# A minibinder for a Saccharothrix type VII secretion target

A tryptophan on a helix is the landmark of this site, its broad ring offering both a nonpolar face and a hydrogen-bond donor. A second tryptophan lies in a loop, with small polar and aliphatic residues between the two. The protein is a type VII secretion target from Saccharothrix, possibly just one domain of it, and our binder is a helical protein of 92 residues.

Target sequence: MSINVNPGALRQAADDVDDAVASARENVVNSLEPSSTAASANPGWLSSGALAECRQAWSDHLVGVIERTAEAAEKLRESAKDYEDVERRVAEALDDLHWEAE

Starting binder: SSEIELVEAEIEAVIELVESMFKAGLLSPEEAEMFKERLLEIQAEAEAKIRKVEEDDDDDDDDEELEEVFLEFQEKVVEVLKELLKFIEELN

Folding the sequences together gives this model.
């Protein structure tokens, strides 16, 4: 079995990653809204303060993962463009060198 | 408005955090279940104590007894949150 990686496959992978990023962003937003309301129900409670700290740490981690994942999709698209540019240059070089003898 | 509703609001918020960590794969199913069971036990204990205070005293001056119940409840919830924070910090 042979596997051929091409610019189209890289762009498809980047699109799939973008879909996952969009879903993850929505989940982070949704998880913050109800918890913010519940945390303010008991102001001054030690447990509410600890909850806010833990949720902030979790949110920061999730945002970081989302940002790095979005960067990976961008890198996949840059690679696709690079492969297309190399393919074009090779094709042009071969056109310049080949077949004029006939 | 009841004291039980305050306890329930706090526990629900922590359970939502546990669920988020489980859905993201930070917690195994066993770890998520363990944390949720601990939180529900803490809730049930606090609610039982609140009900006992309200049954033994039918006047307005329950504040000192309830303050002790709420402090104990908060301390137990903080212990759970400290454990959850350690899971998060180990990702770094």
């Amino acid at each position: 079995m042979s596997i051929n990686v091409n610019p189209g496959a890289l762009r498809q992978a980047a699109d799939d990653v973008d879909d996952a990023v969009a879903s993850a962003r929505e989940n982070v937003v949704n998880s913050l809204e109800p918890s913010s309301t519940a945390a303010s129900a008991n102001p001054g409670w030690l447990s509410s303060g600890a909850l806010a700290e833990c949720r902030q740490a979790w949110s920061d981690h999730l945002v970081g993962v989302i940002e790095r994942t979005a960067e990976a999709a961008e890198k996949l698209r840059e690679s696709a463009k690079d492969y297309e540019d190399v393919e074009r240059r090779v094709a042009e070089a071969l056109d310049d060198l080949h077949w004029e003898a006939e | 408005s009841s004291e039980i509703e305050l306890v329930e609001a706090e526990i629900e918020a922590v359970i939502e955090l546990v669920e988020s960590m489980f859905k993201a794969g930070l917690l195994s199913p066993e770890e998520a279940e363990m944390f949720k069971e601990r939180l529900l036990e803490i809730q049930a204990e606090a609610e039982a104590k609140i009900r006992k205070v309200e049954e033994d005293d039918d006047d307005d001056d329950d504040d000192e007894e309830l303050e002790e119940v709420f402090l104990e409840f908060q301390e137990k919830v903080v212990e759970v949150l400290k454990e959850l924070l350690k899971f998060i910090e180990e990702l770094n």

All structures and binding effects here are computed, not measured, and could be mistaken.

The binder presents helices 1 and 3 to the target. Its L17, S20, M21, A24, L26 and I88 gather around the helical tryptophan, W58, while its L6, E10, F70, F73 and Q74 meet the loop tryptophan, W45. Each round mutates the working design, the best so far, and is judged against it.

## Round 1: L26K

The L26K variant shows greatly reduced predicted binding. The binder's L26 sits in a loop and rests against target W58. With lysine there, the complex has no reliable modelled arrangement. A likely reason is that a charged, flexible side chain covers an aromatic ring less well than leucine does.

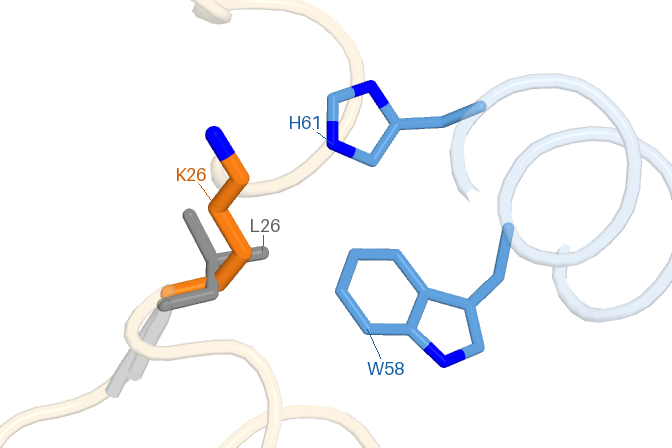
L26K overlaid on the earlier pose near target W58 and H61, with the old side chain gray, the new one orange and target residues blue. In every panel, a dashed line is a polar contact in that particular model; the description keeps to bonds found in a majority of the models.

## Round 2: A13R/L17P/S20A

As I read the prediction, A13R/L17P/S20A is a large loss for binding. On binder helix 1, A13 lies close to target S35, A38 and L51, L17 contacts C54, R55 and W58, and S20 hydrogen-bonds to W58. The variant finds no dependable placement. Arginine may crowd the interface, proline disrupts helices, and alanine lacks serine's hydroxyl, so any of them could be responsible.

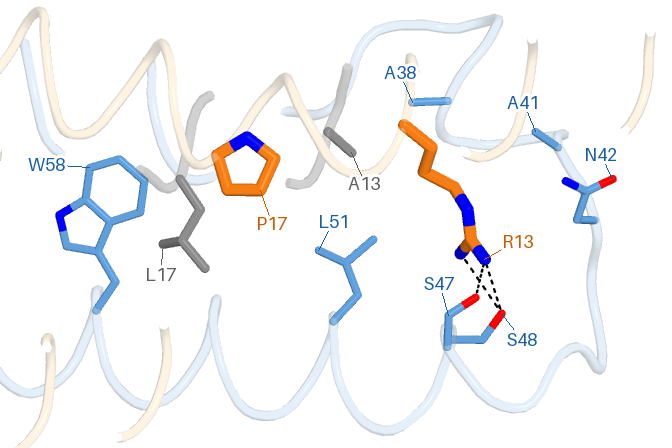
A13R and L17P, with target residues including A38, L51 and W58.

## Round 3: I88W

Versus the working design, I88W is predicted to bind far worse. I88, late in binder helix 3, nestles against target A57 and W58. Tryptophan leaves the docking uncertain. Both side chains are hydrophobic, so the trouble is probably the size and shape of the indole ring.

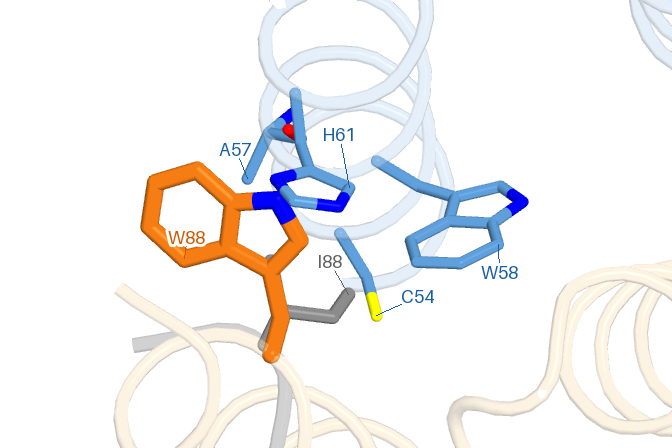
I88W overlaid on the earlier pose, beside target C54, A57, W58 and H61.

## Round 4: E10S/Q74E/I88L

For predicted binding, E10S/Q74E/I88L is very harmful. The binder's E10 hydrogen-bonds to target N42, S47 and S48, its Q74 to the backbone of L46, and its I88 touches A57 and W58. No trustworthy complex emerges. Serine may be too short to replace glutamate, and E74 loses the amide that can donate to a backbone carbonyl. The effect of leucine at 88 cannot be separated from these.

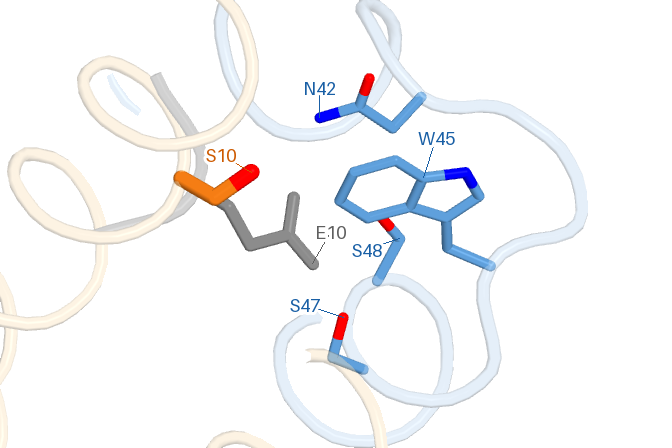
E10S overlaid on the earlier pose, among target N42, W45, S47 and S48.

## Round 5: V14Y/A24M/I88W

The V14Y/A24M/I88W form is expected to perform far worse than the working design. On binder helix 1, V14 grazes target L51 and A24 touches W58. All the replacements add bulk, and the binding mode becomes unclear. Since I88W does this alone, we learn little about the other two mutations.

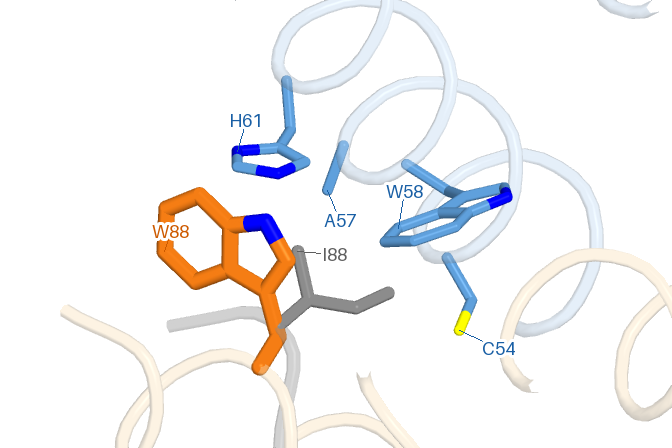
I88W from this triple mutant, overlaid on the earlier pose near target A57 and W58.

## Round 6: L71K/L81F/L84M

The L71K/L81F/L84M variant shows sharply reduced binding in the prediction. On binder helix 3, L81 fits against target A50, L51 and C54, while L71 and L84 only skim L46 and C54, respectively. The variant has no well-defined position on the target. A rigid ring at the closely fitted position 81 is a plausible cause, though it is not tested alone.

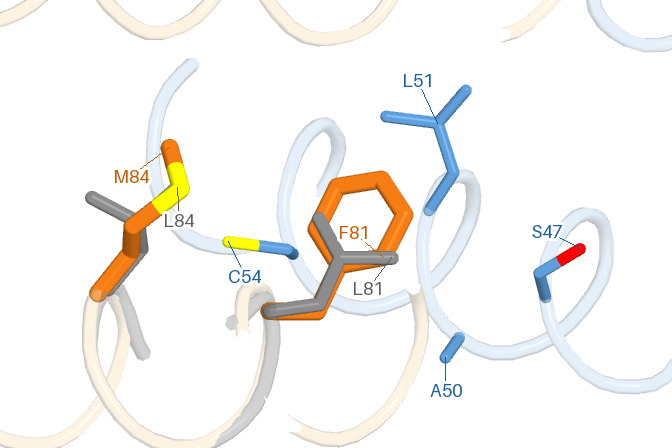
L81F and L84M overlaid on the earlier pose, facing target S47, A50, L51 and C54.

## Round 7: E10Q/L17I/L84F

The way I see it, E10Q/L17I/L84F is a predicted loss for binding. The binder's Q10 keeps hydrogen bonds to target S47 and S48 but loses those to N42 and the S48 backbone, and binder L6 also leaves N42. I17 no longer reaches target W58. Binder F84 gains contact with C54, and binder N92 a hydrogen bond to H61, apparently without compensating. The thinner polar network suggests that position 10 suits a carboxylate better than an amide.

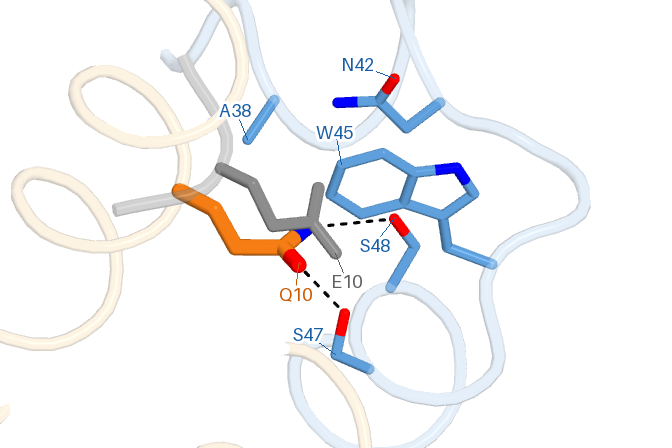
E10Q beside target N42, W45, S47 and S48.

## Round 8: E16Q/S20R/F73Y

Compared with the working design, E16Q/S20R/F73Y binds far worse by prediction. The binder's E16 touches target P34 and hydrogen-bonds to S35, its S20 bonds to W58, and its F73 leans on W45. The new complex is too uncertain to read. Arginine in place of a small serine is the most drastic change, but the lost charge at 16 or added hydroxyl at 73 may contribute.

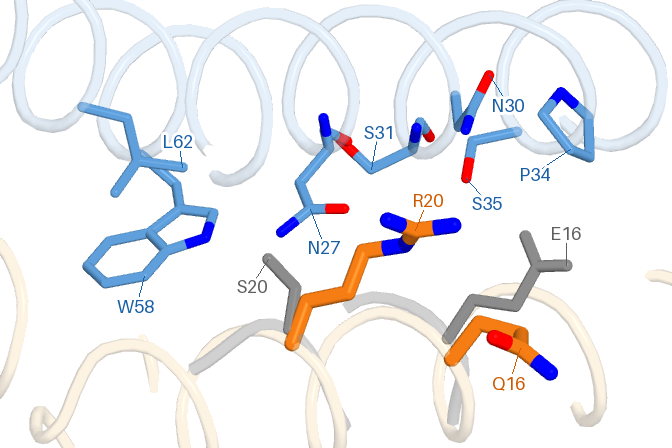
S20R and E16Q overlaid on the earlier pose, near target S31, P34, S35 and W58.

## Round 9: L17V/A24F/I88V

For binding to the target, L17V/A24F/I88V is predicted to be beneficial. Where the binder's A24 touches only target W58, F24 spreads across N27, V28, S31, W58 and L62. V88 keeps its contacts with A57 and W58, whereas V17 retains R55 but gives up C54 and W58. Binder S20 also settles against target S31. The ring at 24, apparently filling open surface, is the likeliest source of the gain, though it is not isolated. All three mutations enter the working design.

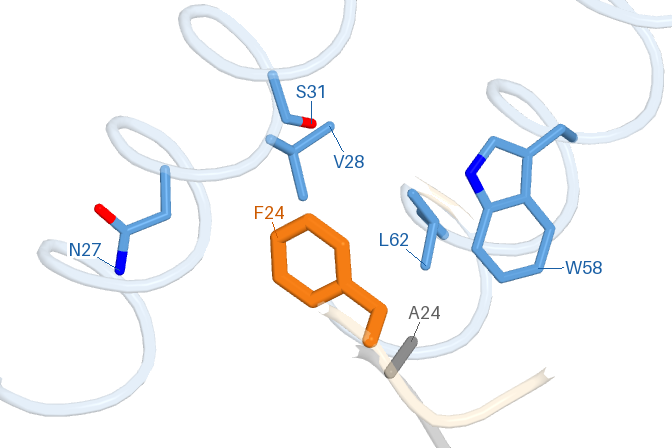
A24F among target N27, V28, S31, W58 and L62.

## Round 10: E16S/V17L/V78I

Against the target, the E16S/V17L/V78I form is modelled to perform better than the working design. Restoring the binder's L17 recovers target C54 and W58 and adds L51, consistent with leucine's longer reach. S16 gives up glutamate's hydrogen bonds to S35 but lies against P34 and S35, and binder A13 now meets S35 too. I78 keeps target L46 and S47 while losing A50. Helix 1 may be seated more snugly, although the credit cannot be divided. This set is carried forward.

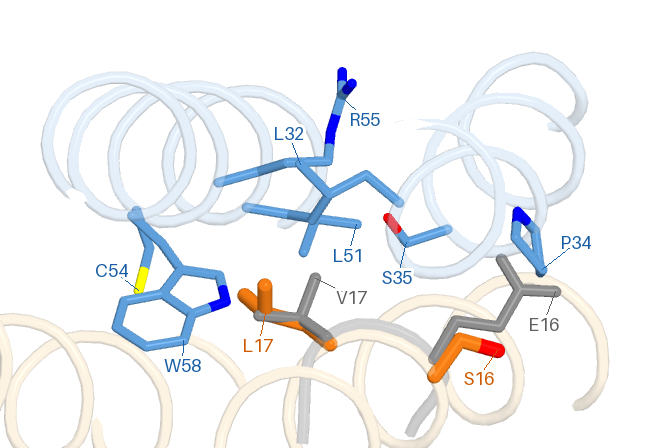
V17L and E16S, with target P34, S35, L51, C54, R55 and W58.

## Round 11: V88F

The V88F variant shows much weaker predicted binding. Like valine, the binder's F88 touches target A57 and W58. Elsewhere, binder L17 loses R55 and S20 loses its close fit to S31, while L81 regains C54. The ring may wedge the partners apart and disturb helix 1. Together with I88W, this suggests that position 88 has little room for aromatics.

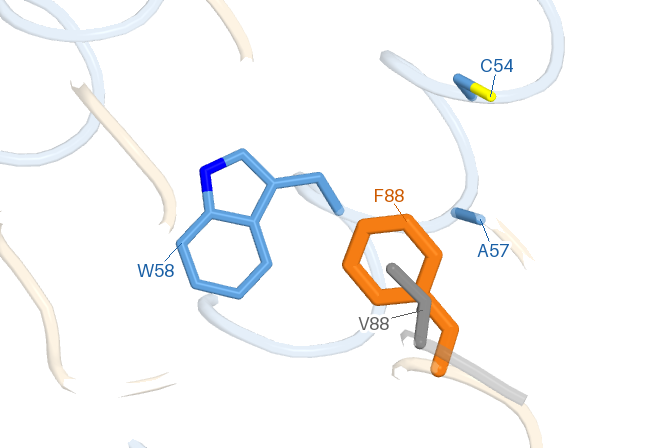
V88F beside target C54, A57 and W58.

## Round 12: A9W/S20F/M21W

I read A9W/S20F/M21W as a heavy predicted loss for binding. On binder helix 1, A9 sits just off target A38, A41 and N42, S20 hydrogen-bonds to S31 and W58, and M21 lies against W58. With large rings at these positions, no credible docking remains. Overcrowding seems likely, and F20 cannot make serine's hydrogen bonds.

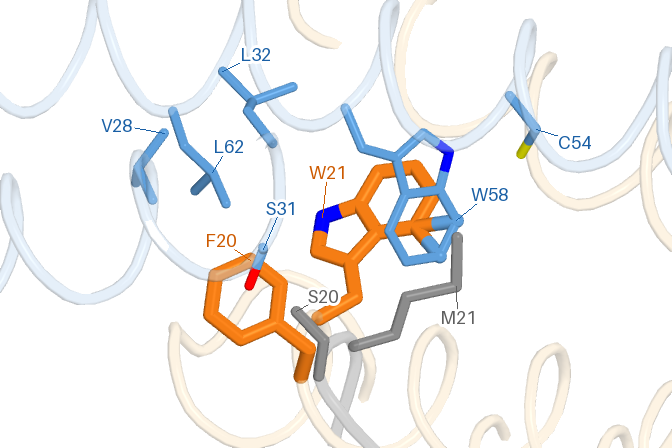
S20F and M21W overlaid on the earlier pose, near target V28, S31, L32 and W58.

## Round 13: A9Y/V14M/I78V

Versus the working design, A9Y/V14M/I78V is expected to bind worse. The binder's Y9 remains marginal to the interface, M14 touches target L51 as valine does, and V78 keeps L46 and S47. The losses fall elsewhere on helix 1, where binder E10, S16 and L17 lose close contact with S48, S35 and L51, respectively. Added bulk at 9 or 14 may shift that helix.

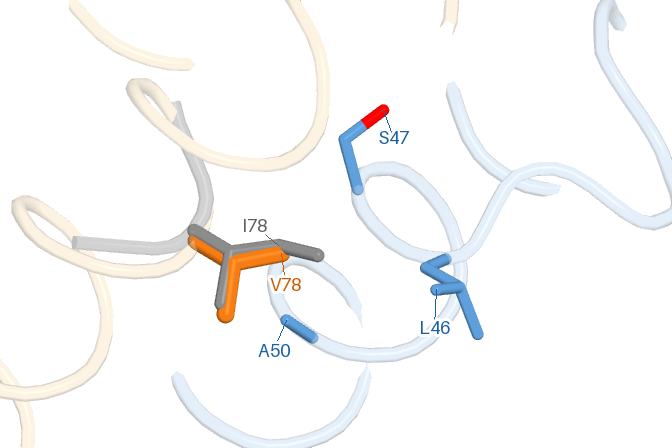
I78V facing target L46, S47 and A50.

## Round 14: F70L

For predicted binding, F70L is beneficial. This position on binder helix 3 touches target W45 both before and after, so the contacts do not explain the gain. Leucine may simply fit the ring more comfortably. The single mutation does indicate that an aromatic is unnecessary here, and L70 joins the working design.

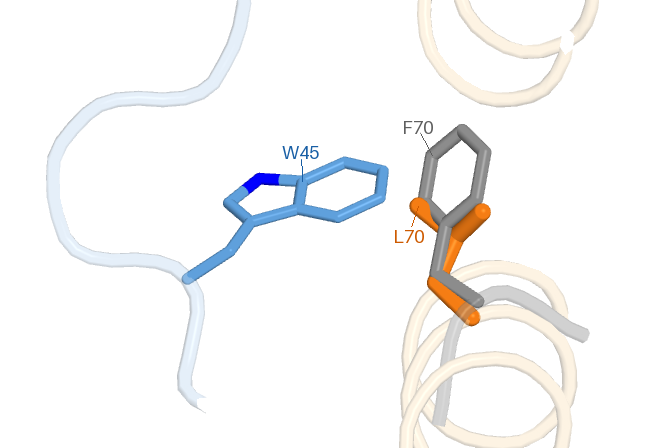
F70L against target W45.

## Round 15: E12P/L26Y/L85R

The E12P/L26Y/L85R form performs far worse than the working design in the prediction. The binder's Y26 keeps target W58 and adds a hydrogen bond to H61. However, P12 loses glutamate's contact with A38, and R85 only brushes the surface where leucine meets C54. Binder A13 also loses A39 and its backbone hydrogen bond to S35, and L17 loses R55. Proline may distort helix 1, and an attractive new bond does not rescue the set.

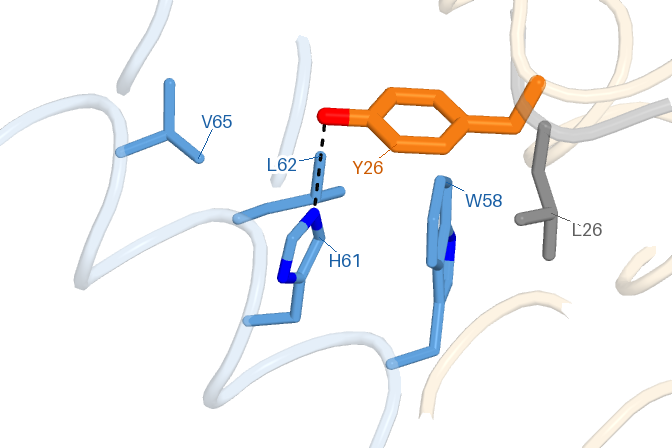
L26Y with target W58, H61, L62 and V65.

## Round 16: F24H/V77Y/L84R

The F24H/V77Y/L84R variant shows severely reduced predicted binding. The binder's F24 covers target N27, V28, W58 and L62, its V77 touches S47, and its L84 lies at the edge of C54. The variant cannot be placed reliably. Histidine is more polar than that largely hydrophobic patch would seem to prefer, while tyrosine and arginine may crowd helix 3.

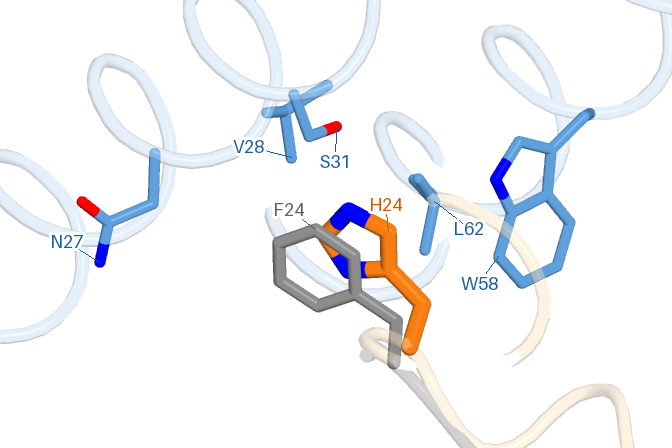
F24H overlaid on the earlier pose, among target N27, V28, W58 and L62.

## Round 17: A13D/F24I/L70Y

To my eye, A13D/F24I/L70Y is a major loss for predicted binding. The binder's A13 is by now tucked against target S35, A38 and A39, where aspartate would probably bury a charge. Isoleucine at 24 lacks the flat ring that covers the patch by W58, and tyrosine at 70 returns bulk beside W45. With no convincing complex to inspect, these remain possibilities.

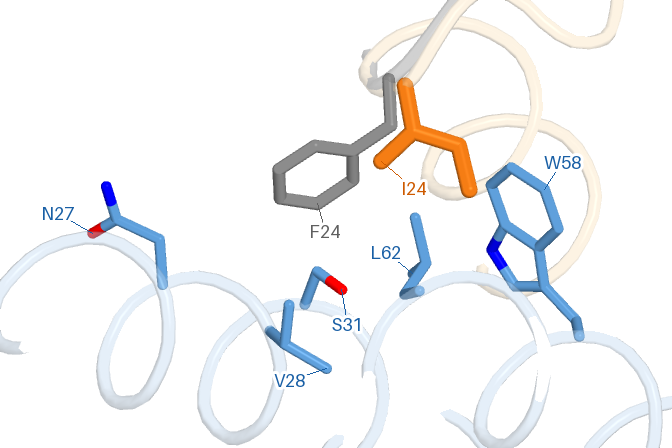
F24I overlaid on the earlier pose, near target N27, V28, W58 and L62.

## Round 18: V14I/L70M/N92L

Relative to the working design, V14I/L70M/N92L is computed to bind far worse. The binder's I14 still meets target L51, M70 still meets W45, and the terminal L92 touches H61 more firmly than asparagine does. Yet binder E12 loses A38, and A13 loses A39 and its backbone bond to S35. Extra bulk at 14 might lift helix 1, but the contacts hardly explain so large a drop.

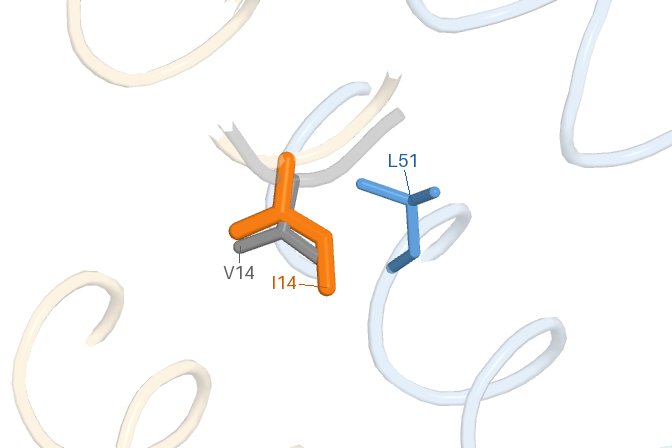
V14I next to target L51.

## Round 19: Q74K

For binding to the target, Q74K is predicted to be very harmful. The binder's Q74 lies against target W45 and hydrogen-bonds to the backbone of L46 and S47. Lysine keeps the L46 bond but loses the S47 bond and the W45 contact. Binder L6 and E10 also lose hydrogen bonds to N42, and E10 its bond to the S48 backbone. Glutamine's amide, which both donates and accepts, seems to support the whole local network.

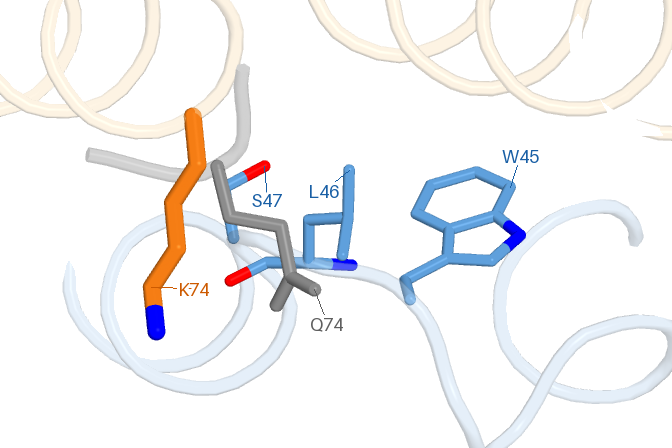
Q74K beside target W45, L46 and S47.

## The resulting design

The best design is the one from round 14. It differs from the start by E16S/A24F/F70L/V78I/I88V, has a confidently modelled interface, and is predicted to bind far better.

Final binder: SSEIELVEAEIEAVISLVESMFKFGLLSPEEAEMFKERLLEIQAEAEAKIRKVEEDDDDDDDDEELEEVLLEFQEKVIEVLKELLKFVEELN

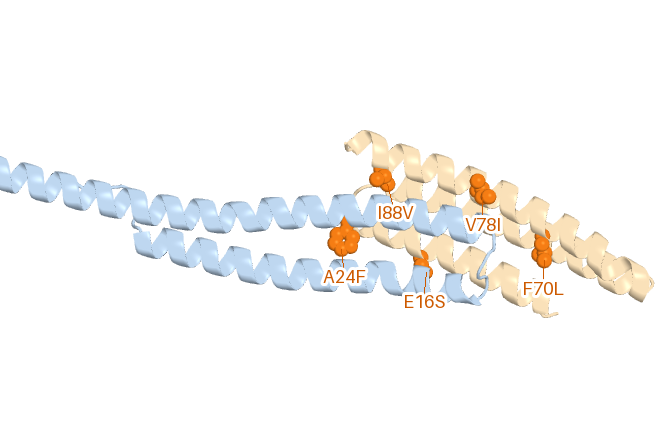
The final complex, with the target pale blue, the binder pale orange and side chains that differ from the start shown as orange spheres.

## What this target asks of a binder

Around target W58, the predictions favor a fitted hydrophobic collar from the binder: leucine at 17 and 26, methionine at 21, phenylalanine at 24 and a compact branched residue at 88. A small hydroxyl at binder position 20 supplies hydrogen bonds to target S31 and W58.

Around target W45, they favor glutamate at binder position 10 and glutamine at 74, bonding to N42 and the L46 to S48 stretch, with leucine preferred over phenylalanine at 70. Between the tryptophans, the best design uses small residues at 13, 14 and 16, and aliphatic ones at 78, 81 and 85.

The clearest things to avoid, each tested alone, are tryptophan or phenylalanine at 88 and lysine at 26 or 74. Combined mutations also argue, less directly, against proline in helix 1 and against bulk or charge where that helix lies close to the target.